# Reading an antibody interface, swap by swap

Our target was a bacterial protein containing a helix-turn-helix conjugative transposon-like domain. The site combined a helical surface, part charged and part hydrophobic, with a neighbouring loop built around a pair of glycines.

Target sequence: MDKETAKKILEIMLTADGGCEFCVRELYLKFIKEFPEYAYLARKMYREEFNQELIIEELAKNHKRSRSCQ

Starting antibody Fv: VH: EVQLVESGGDLVKPGGSLKLSCAASGFTFSKAIMSWVRQTPDKRLEWVATILFSGLVKYYPDTVKGRFTISRDNAKNTLYLQMSSLKSEDTAMYYCTRDAKVNGYFTNSFGYWGQGTSVTVSS VL: NIMMTQSPSSLAVSAGEKVTMNCKSSQSLLNSGIGKNYLAWYQQKPGQSPKLLIYWASSRDSGVPDRFTGSGSGTDFTLTISSVQTEDLAVYYCHQGLYIFSHTFGGGTKLEIK

Every structure and outcome here was computed, not measured, with each effect judged by comparing predicted interfaces. H: and L: mark the antibody's heavy and light chains, and unprefixed residues belong to the target. Numbering runs sequentially along each chain rather than following an antibody scheme.

At the start, CDR-H2 lay along the helix from Glu4 to Thr15. CDR-H3 reached Gly18 and Cys20 in the loop, as well as Glu49 on another helix, while the light chain touched Thr15 and Asp17. Each round made swaps in the best design so far, which we'll call the reference.

## 1. H:Leu56Tyr and H:Lys101Leu

The first round paired H:Leu56Tyr in CDR-H2 with H:Lys101Leu in CDR-H3, and the design ranked far lower. H:Leu56 had rested against Glu4, Lys7 and Lys8, and H:Lys101 had formed a salt bridge with Glu49. Now the model could not place the antibody reliably. The bulkier ring, the lost charge or both could have been responsible.

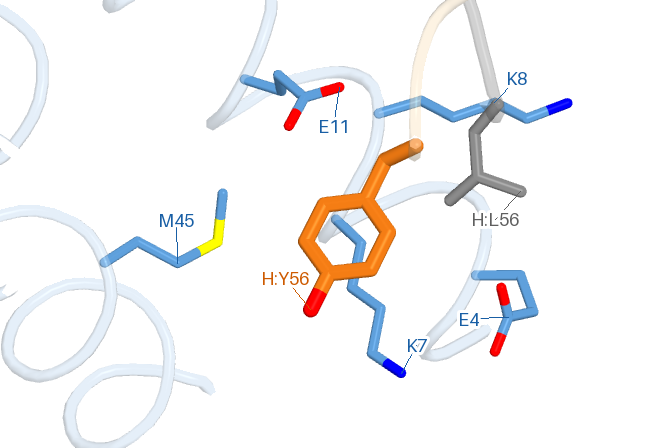
H:Leu56Tyr near Glu4, Lys7 and Lys8, with the old side chain gray, the new one orange and target residues blue. Only one of the repeated predictions is pictured each time, with dashes for its possible hydrogen bonds; only those that persist from model to model count as bonds in the text.

## 2. H:Ser54Ala and H:Leu56Arg

With H:Ser54Ala and H:Leu56Arg, both in CDR-H2, predicted affinity decreased sharply. H:Ser54 had hydrogen-bonded to Glu11 through both backbone and side chain, and no dependable arrangement emerged afterwards. Alanine removed the hydroxyl, while arginine brought positive charge toward Lys7 and Lys8, so both swaps were suspects.

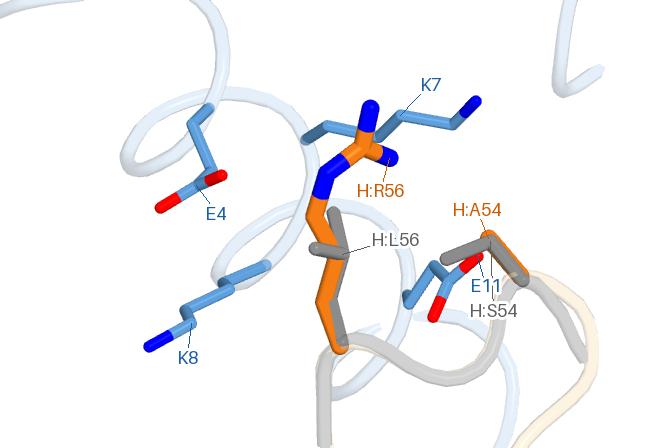
H:Ser54Ala and H:Leu56Arg laid onto the reference pose, with Glu4, Lys7, Lys8 and Glu11.

## 3. H:Gly104Asp

H:Gly104Asp, in CDR-H3, gave a much poorer predicted binder. The glycine had only grazed Gly18 and Gly19, and the variant's placement was uncertain. Perhaps there was no room for a side chain, or a negative charge sat badly beside a loop flanked by Asp17 and Glu21.

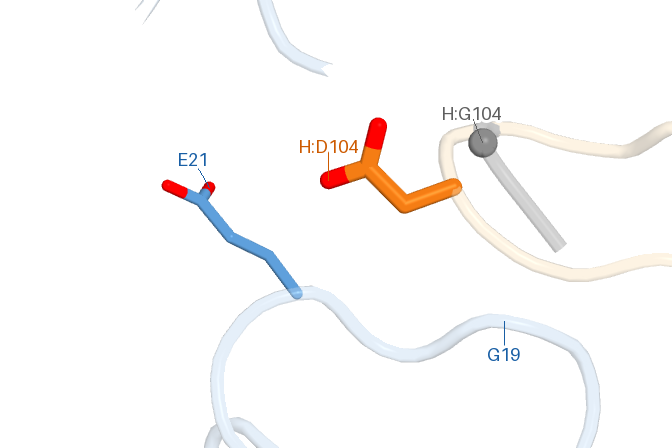
H:Gly104Asp overlaid on the reference pose, near Gly19 and Glu21.

## 4. H:Lys101Asp

Next came H:Lys101Asp, which left the antibody far less likely to bind, by the model. The lysine had paired with Glu49, and the new complex could not be positioned with confidence. Reversing the charge probably turned an attraction into a repulsion.

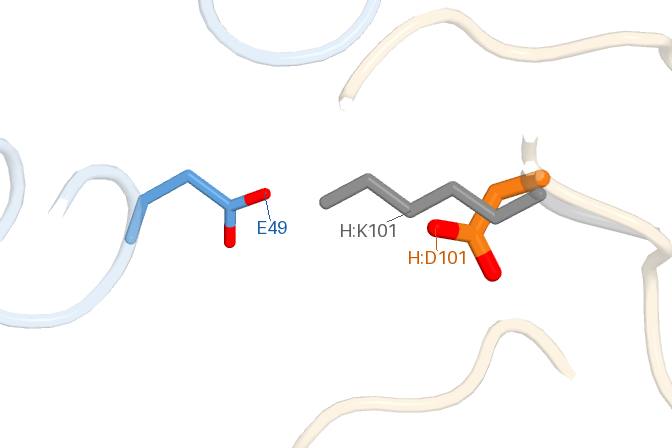
H:Lys101Asp laid onto the reference pose, beside Glu49.

## 5. L:Ile100Tyr

Over in CDR-L3, L:Ile100Tyr ranked lower than the reference. Isoleucine had packed against Thr15. Tyrosine kept that contact and added a hydrogen bond to it, while H:Tyr105 gained one to the backbone of Gln70. So the contacts did not explain the decline: extra hydrogen bonds were no guarantee of a higher rank.

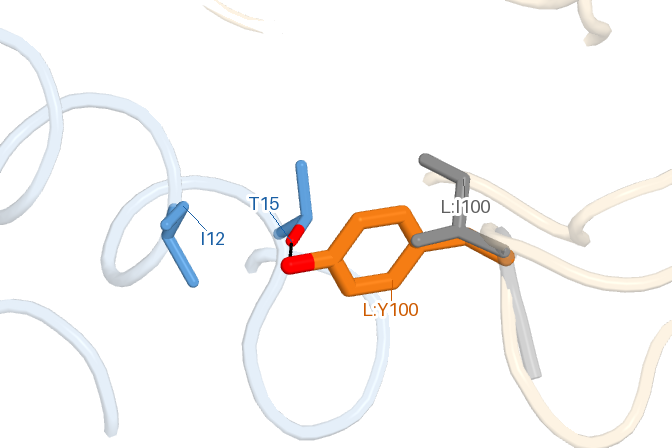
L:Ile100Tyr with Ile12 and Thr15.

## 6. H:Ser54Asp

H:Ser54Asp brought a large decrease in predicted affinity. Serine's hydroxyl had bonded to Glu11, and with aspartate the model found no convincing fit. A likely reason was that a carboxylate could not donate that hydrogen bond and would repel the glutamate.

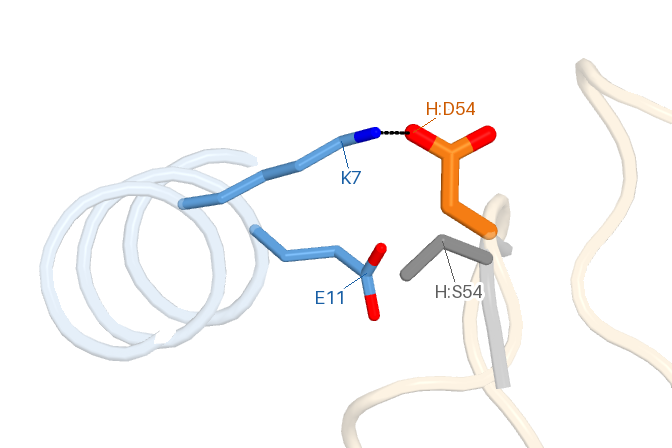
H:Ser54Asp beside Lys7 and Glu11.

## 7. H:Phe106Leu

Back in CDR-H3, H:Phe106Leu made a poorer predicted binder. Phenylalanine had lain against Gly18, with a hydrogen bond joining their backbones, whereas leucine's contacts were too uncertain to read. A flat ring may have covered the glycine's exposed backbone better than a branched side chain could.

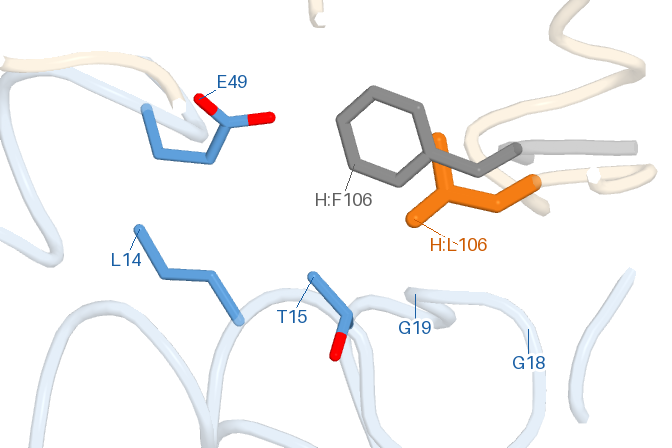
H:Phe106Leu among Leu14, Thr15, Gly18, Gly19 and Glu49.

## 8. H:Phe106Tyr and L:Gly33Ser

This round combined H:Phe106Tyr with L:Gly33Ser in CDR-L1, and the design ranked higher. Tyrosine preserved the packing and backbone bond at Gly18 and added a hydrogen bond to Glu49. L:Ser33, like the glycine before it, only brushed the target. Elsewhere, L:Asn31 gained a hydrogen bond to Asp17, and H:Tyr105 settled against Cys69.

Keeping the ring while adding a hydroxyl was an appealing explanation, but neither swap was tested alone. Both entered the new reference.

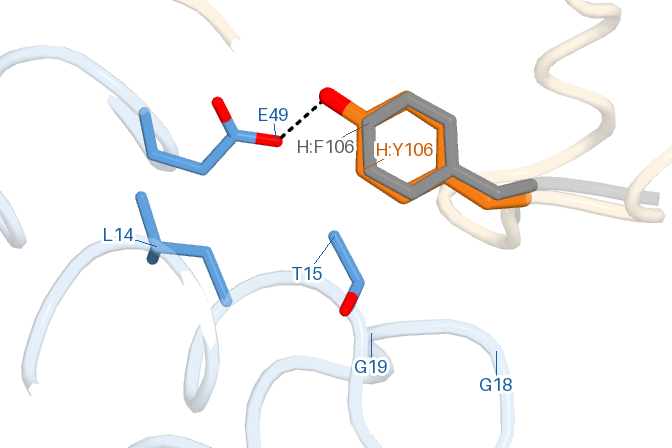
H:Phe106Tyr among Leu14, Thr15, Gly18, Gly19 and Glu49.

## 9. H:Phe53Asn and H:Tyr106Gln

After H:Phe53Asn in CDR-H2 and H:Tyr106Gln in CDR-H3, the model judged binding much less likely. H:Phe53 had covered Glu11, Leu14 and Thr15, while H:Tyr106 had spanned Gly18 and Glu49. No trustworthy pose remained. Trading both rings for small polar amides presumably gave up packing surface, though we could not divide the loss between them.

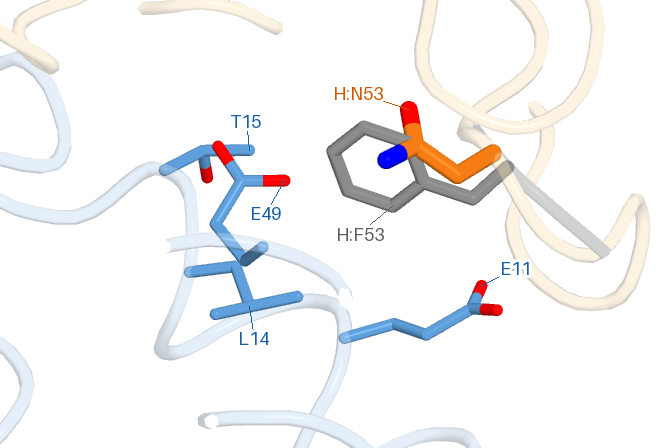
H:Phe53Asn overlaid on the reference pose, with Glu11, Leu14, Thr15 and Glu49.

## 10. H:Ser54Asn

The H:Ser54Asn variant ranked far below the reference. Where serine had engaged Glu11, asparagine left the docking unresolved. Since asparagine is neutral and can donate hydrogen bonds, charge alone could not account for this position's sensitivity. The short reach of serine's hydroxyl probably mattered too.

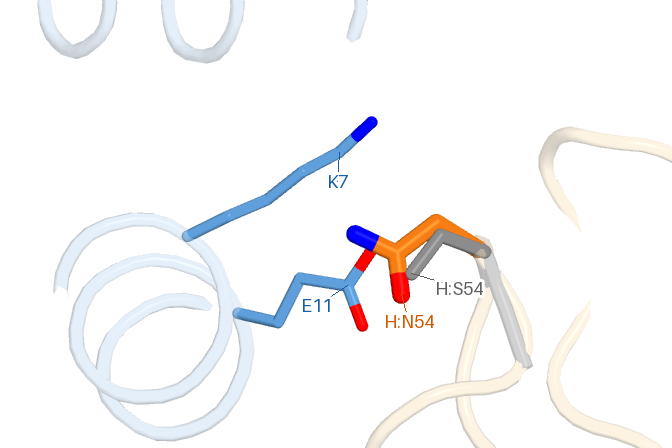
H:Ser54Asn laid onto the reference pose, near Lys7 and Glu11.

## 11. L:Ser33Ala and L:Tyr38Ile

In CDR-L1, L:Ser33Ala and L:Tyr38Ile together decreased predicted affinity steeply. L:Ser33 had only skimmed Asp17 and Arg67, and L:Tyr38 had skimmed Asp17 and Gly18, yet the model lost confidence in the complex. Such faint contacts explained little, although the ring might have supported the surrounding antibody loops.

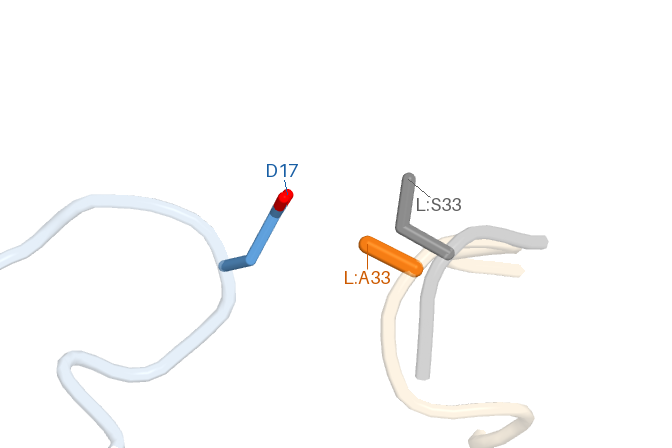
L:Ser33Ala overlaid on the reference pose, beside Asp17.

## 12. L:Phe101Asp

L:Phe101Asp, in CDR-L3, produced a better predicted binder and became the reference. Neither residue made lasting contact with the target. Elsewhere, L:Ser33 began packing against Asp17, and H:Tyr105 let go of Cys69. The effect was presumably indirect, and those small rearrangements offered no clear cause.

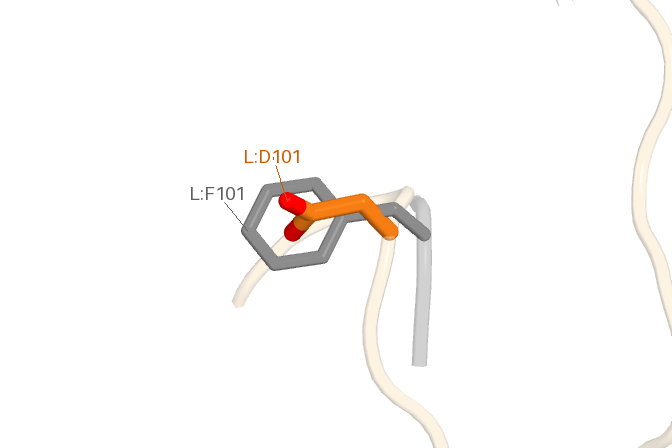
L:Phe101Asp, with no target residue close enough to draw.

## 13. H:Ser54Gly

With H:Ser54Gly, the design ranked much lower. Glycine kept the backbone hydrogen bond to Glu11 but lost the one from the side chain. Because it added neither bulk nor charge, this pointed to the hydroxyl itself, although a more flexible loop may also have contributed.

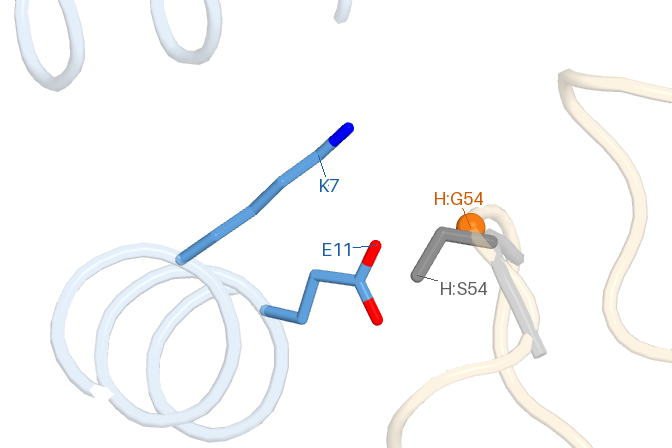
H:Ser54Gly with Lys7 and Glu11.

## 14. H:Ser54Phe and L:Ile34Gly

Pairing H:Ser54Phe with L:Ile34Gly in CDR-L1 yielded a far poorer predicted binder. In the reference, H:Ser54 bonded to Glu11 and L:Ile34 leaned on Asp17 and Cys69. The variant had no reliable orientation. Losing the hydroxyl fitted the earlier pattern, but stripping away the isoleucine side chain could have added to the cost.

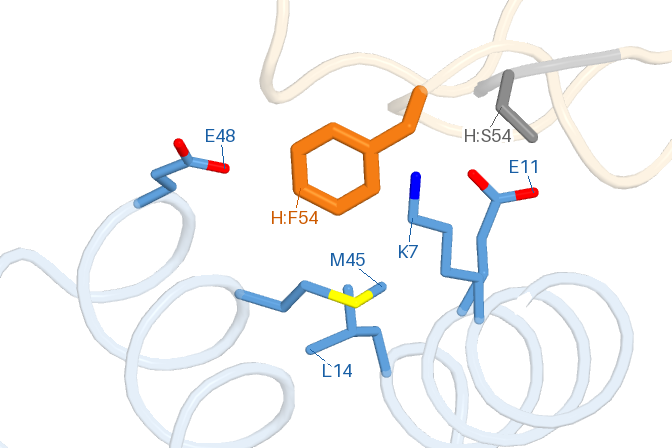
H:Ser54Phe among Lys7, Glu11, Leu14, Met45 and Glu48.

## 15. L:Ile34Val and L:Ile100Val

L:Ile34Val and L:Ile100Val left predicted affinity essentially unchanged. The valines still met Asp17 and Thr15, respectively, though L:Val34 no longer reached Cys69 and L:Ser33 lost its packing against Asp17. Slightly smaller branched side chains seemed adequate, but neither swap was carried forward.

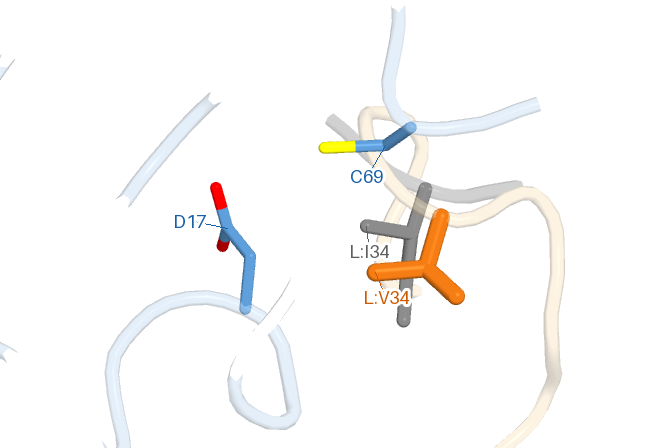
L:Ile34Val with Asp17 and Cys69.

## 16. H:Tyr105Met and L:Tyr38Phe

With H:Tyr105Met in CDR-H3 and L:Tyr38Phe in CDR-L1, predicted affinity increased, and both joined the reference. Methionine lay against Cys20 as tyrosine had. L:Phe38 still grazed Gly18 but no longer Asp17, and L:Ile100 lost its packing against Thr15. A flexible, nonpolar methionine may have suited the cysteine, but the contacts showed no obvious gain, and the credit could not be assigned to either swap.

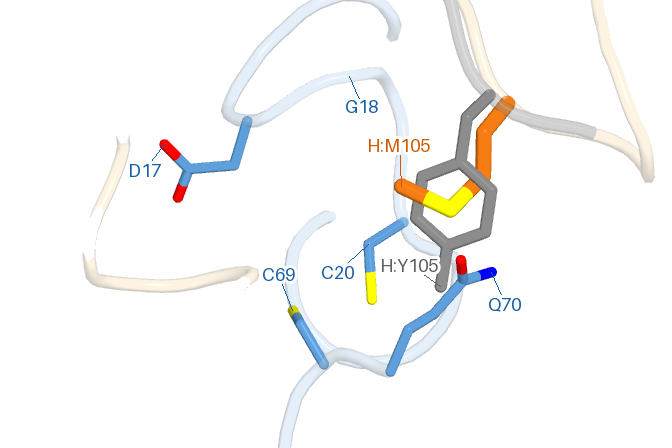
H:Tyr105Met among Asp17, Gly18, Cys20, Cys69 and Gln70.

## 17. H:Lys101His

H:Lys101His made the antibody much less likely to bind, by the model. The salt bridge to Glu49 disappeared, and histidine found no stable partner. The pose also shifted, and H:Leu52 in CDR-H2 lost a contact with Glu11. Shorter and mostly uncharged, histidine apparently could not stand in for lysine.

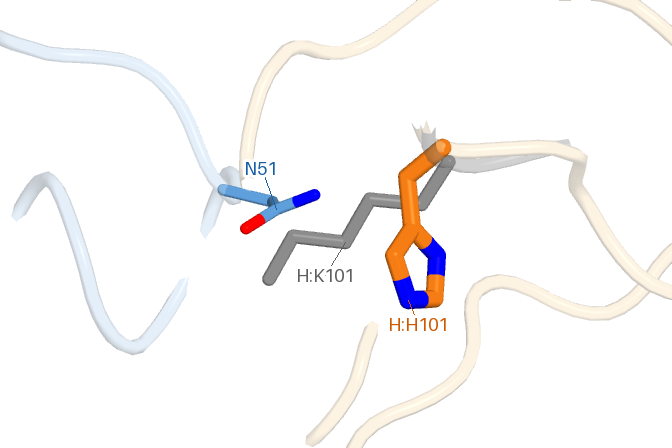
H:Lys101His near Asn51, with the old binder laid onto the new pose.

## What the predictions favored

The best design was the reference from round 16, carrying H:Tyr105Met, H:Phe106Tyr, L:Gly33Ser, L:Tyr38Phe and L:Phe101Asp. It ranked far higher than the start, and its interface was predicted with confidence.

Final design: VH: EVQLVESGGDLVKPGGSLKLSCAASGFTFSKAIMSWVRQTPDKRLEWVATILFSGLVKYYPDTVKGRFTISRDNAKNTLYLQMSSLKSEDTAMYYCTRDAKVNGMYTNSFGYWGQGTSVTVSS VL: NIMMTQSPSSLAVSAGEKVTMNCKSSQSLLNSSIGKNFLAWYQQKPGQSPKLLIYWASSRDSGVPDRFTGSGSGTDFTLTISSVQTEDLAVYYCHQGLYIDSHTFGGGTKLEIK

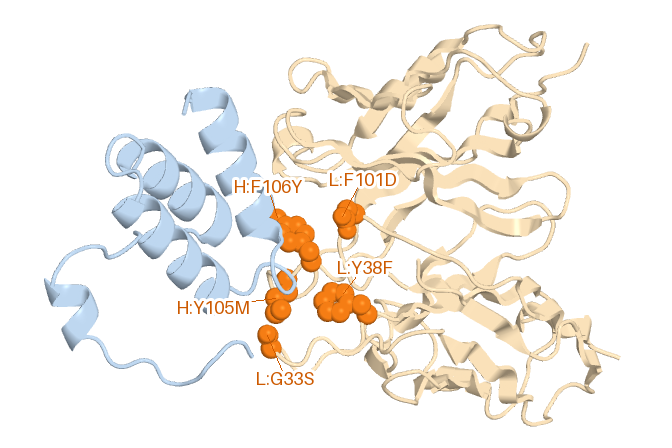
The whole final complex, with the target pale blue, the binder pale orange and side chains that differ from the start as orange spheres.

So what did this target want? Above all, the predictions favored well-matched partners for Glu11 and Glu49: the small hydroxyl of H:Ser54 and the long, positive side chain of H:Lys101. Every design that replaced either ranked far lower.

Along the helix, the modelled interface rested on hydrophobic H:Leu52, H:Phe53, H:Leu56 and H:Val57, though none was varied alone. At the loop, the predictions favored an aromatic ring against Gly18, with H:Tyr106 also bonding to Glu49. H:Met105 covered Cys20, while Asp17 met polar L:Asn31 and branched L:Ile34. At the margins, the best design kept a ring in L:Phe38 and gained an acid in L:Asp101, for reasons that stayed unclear.

The predictions argued against acids at H:54, H:101 and H:104, against giving up the ring at H:106, and against a bulky tyrosine at L:100. They favored keeping the partners of both glutamates intact and refining the residues around the target's loop.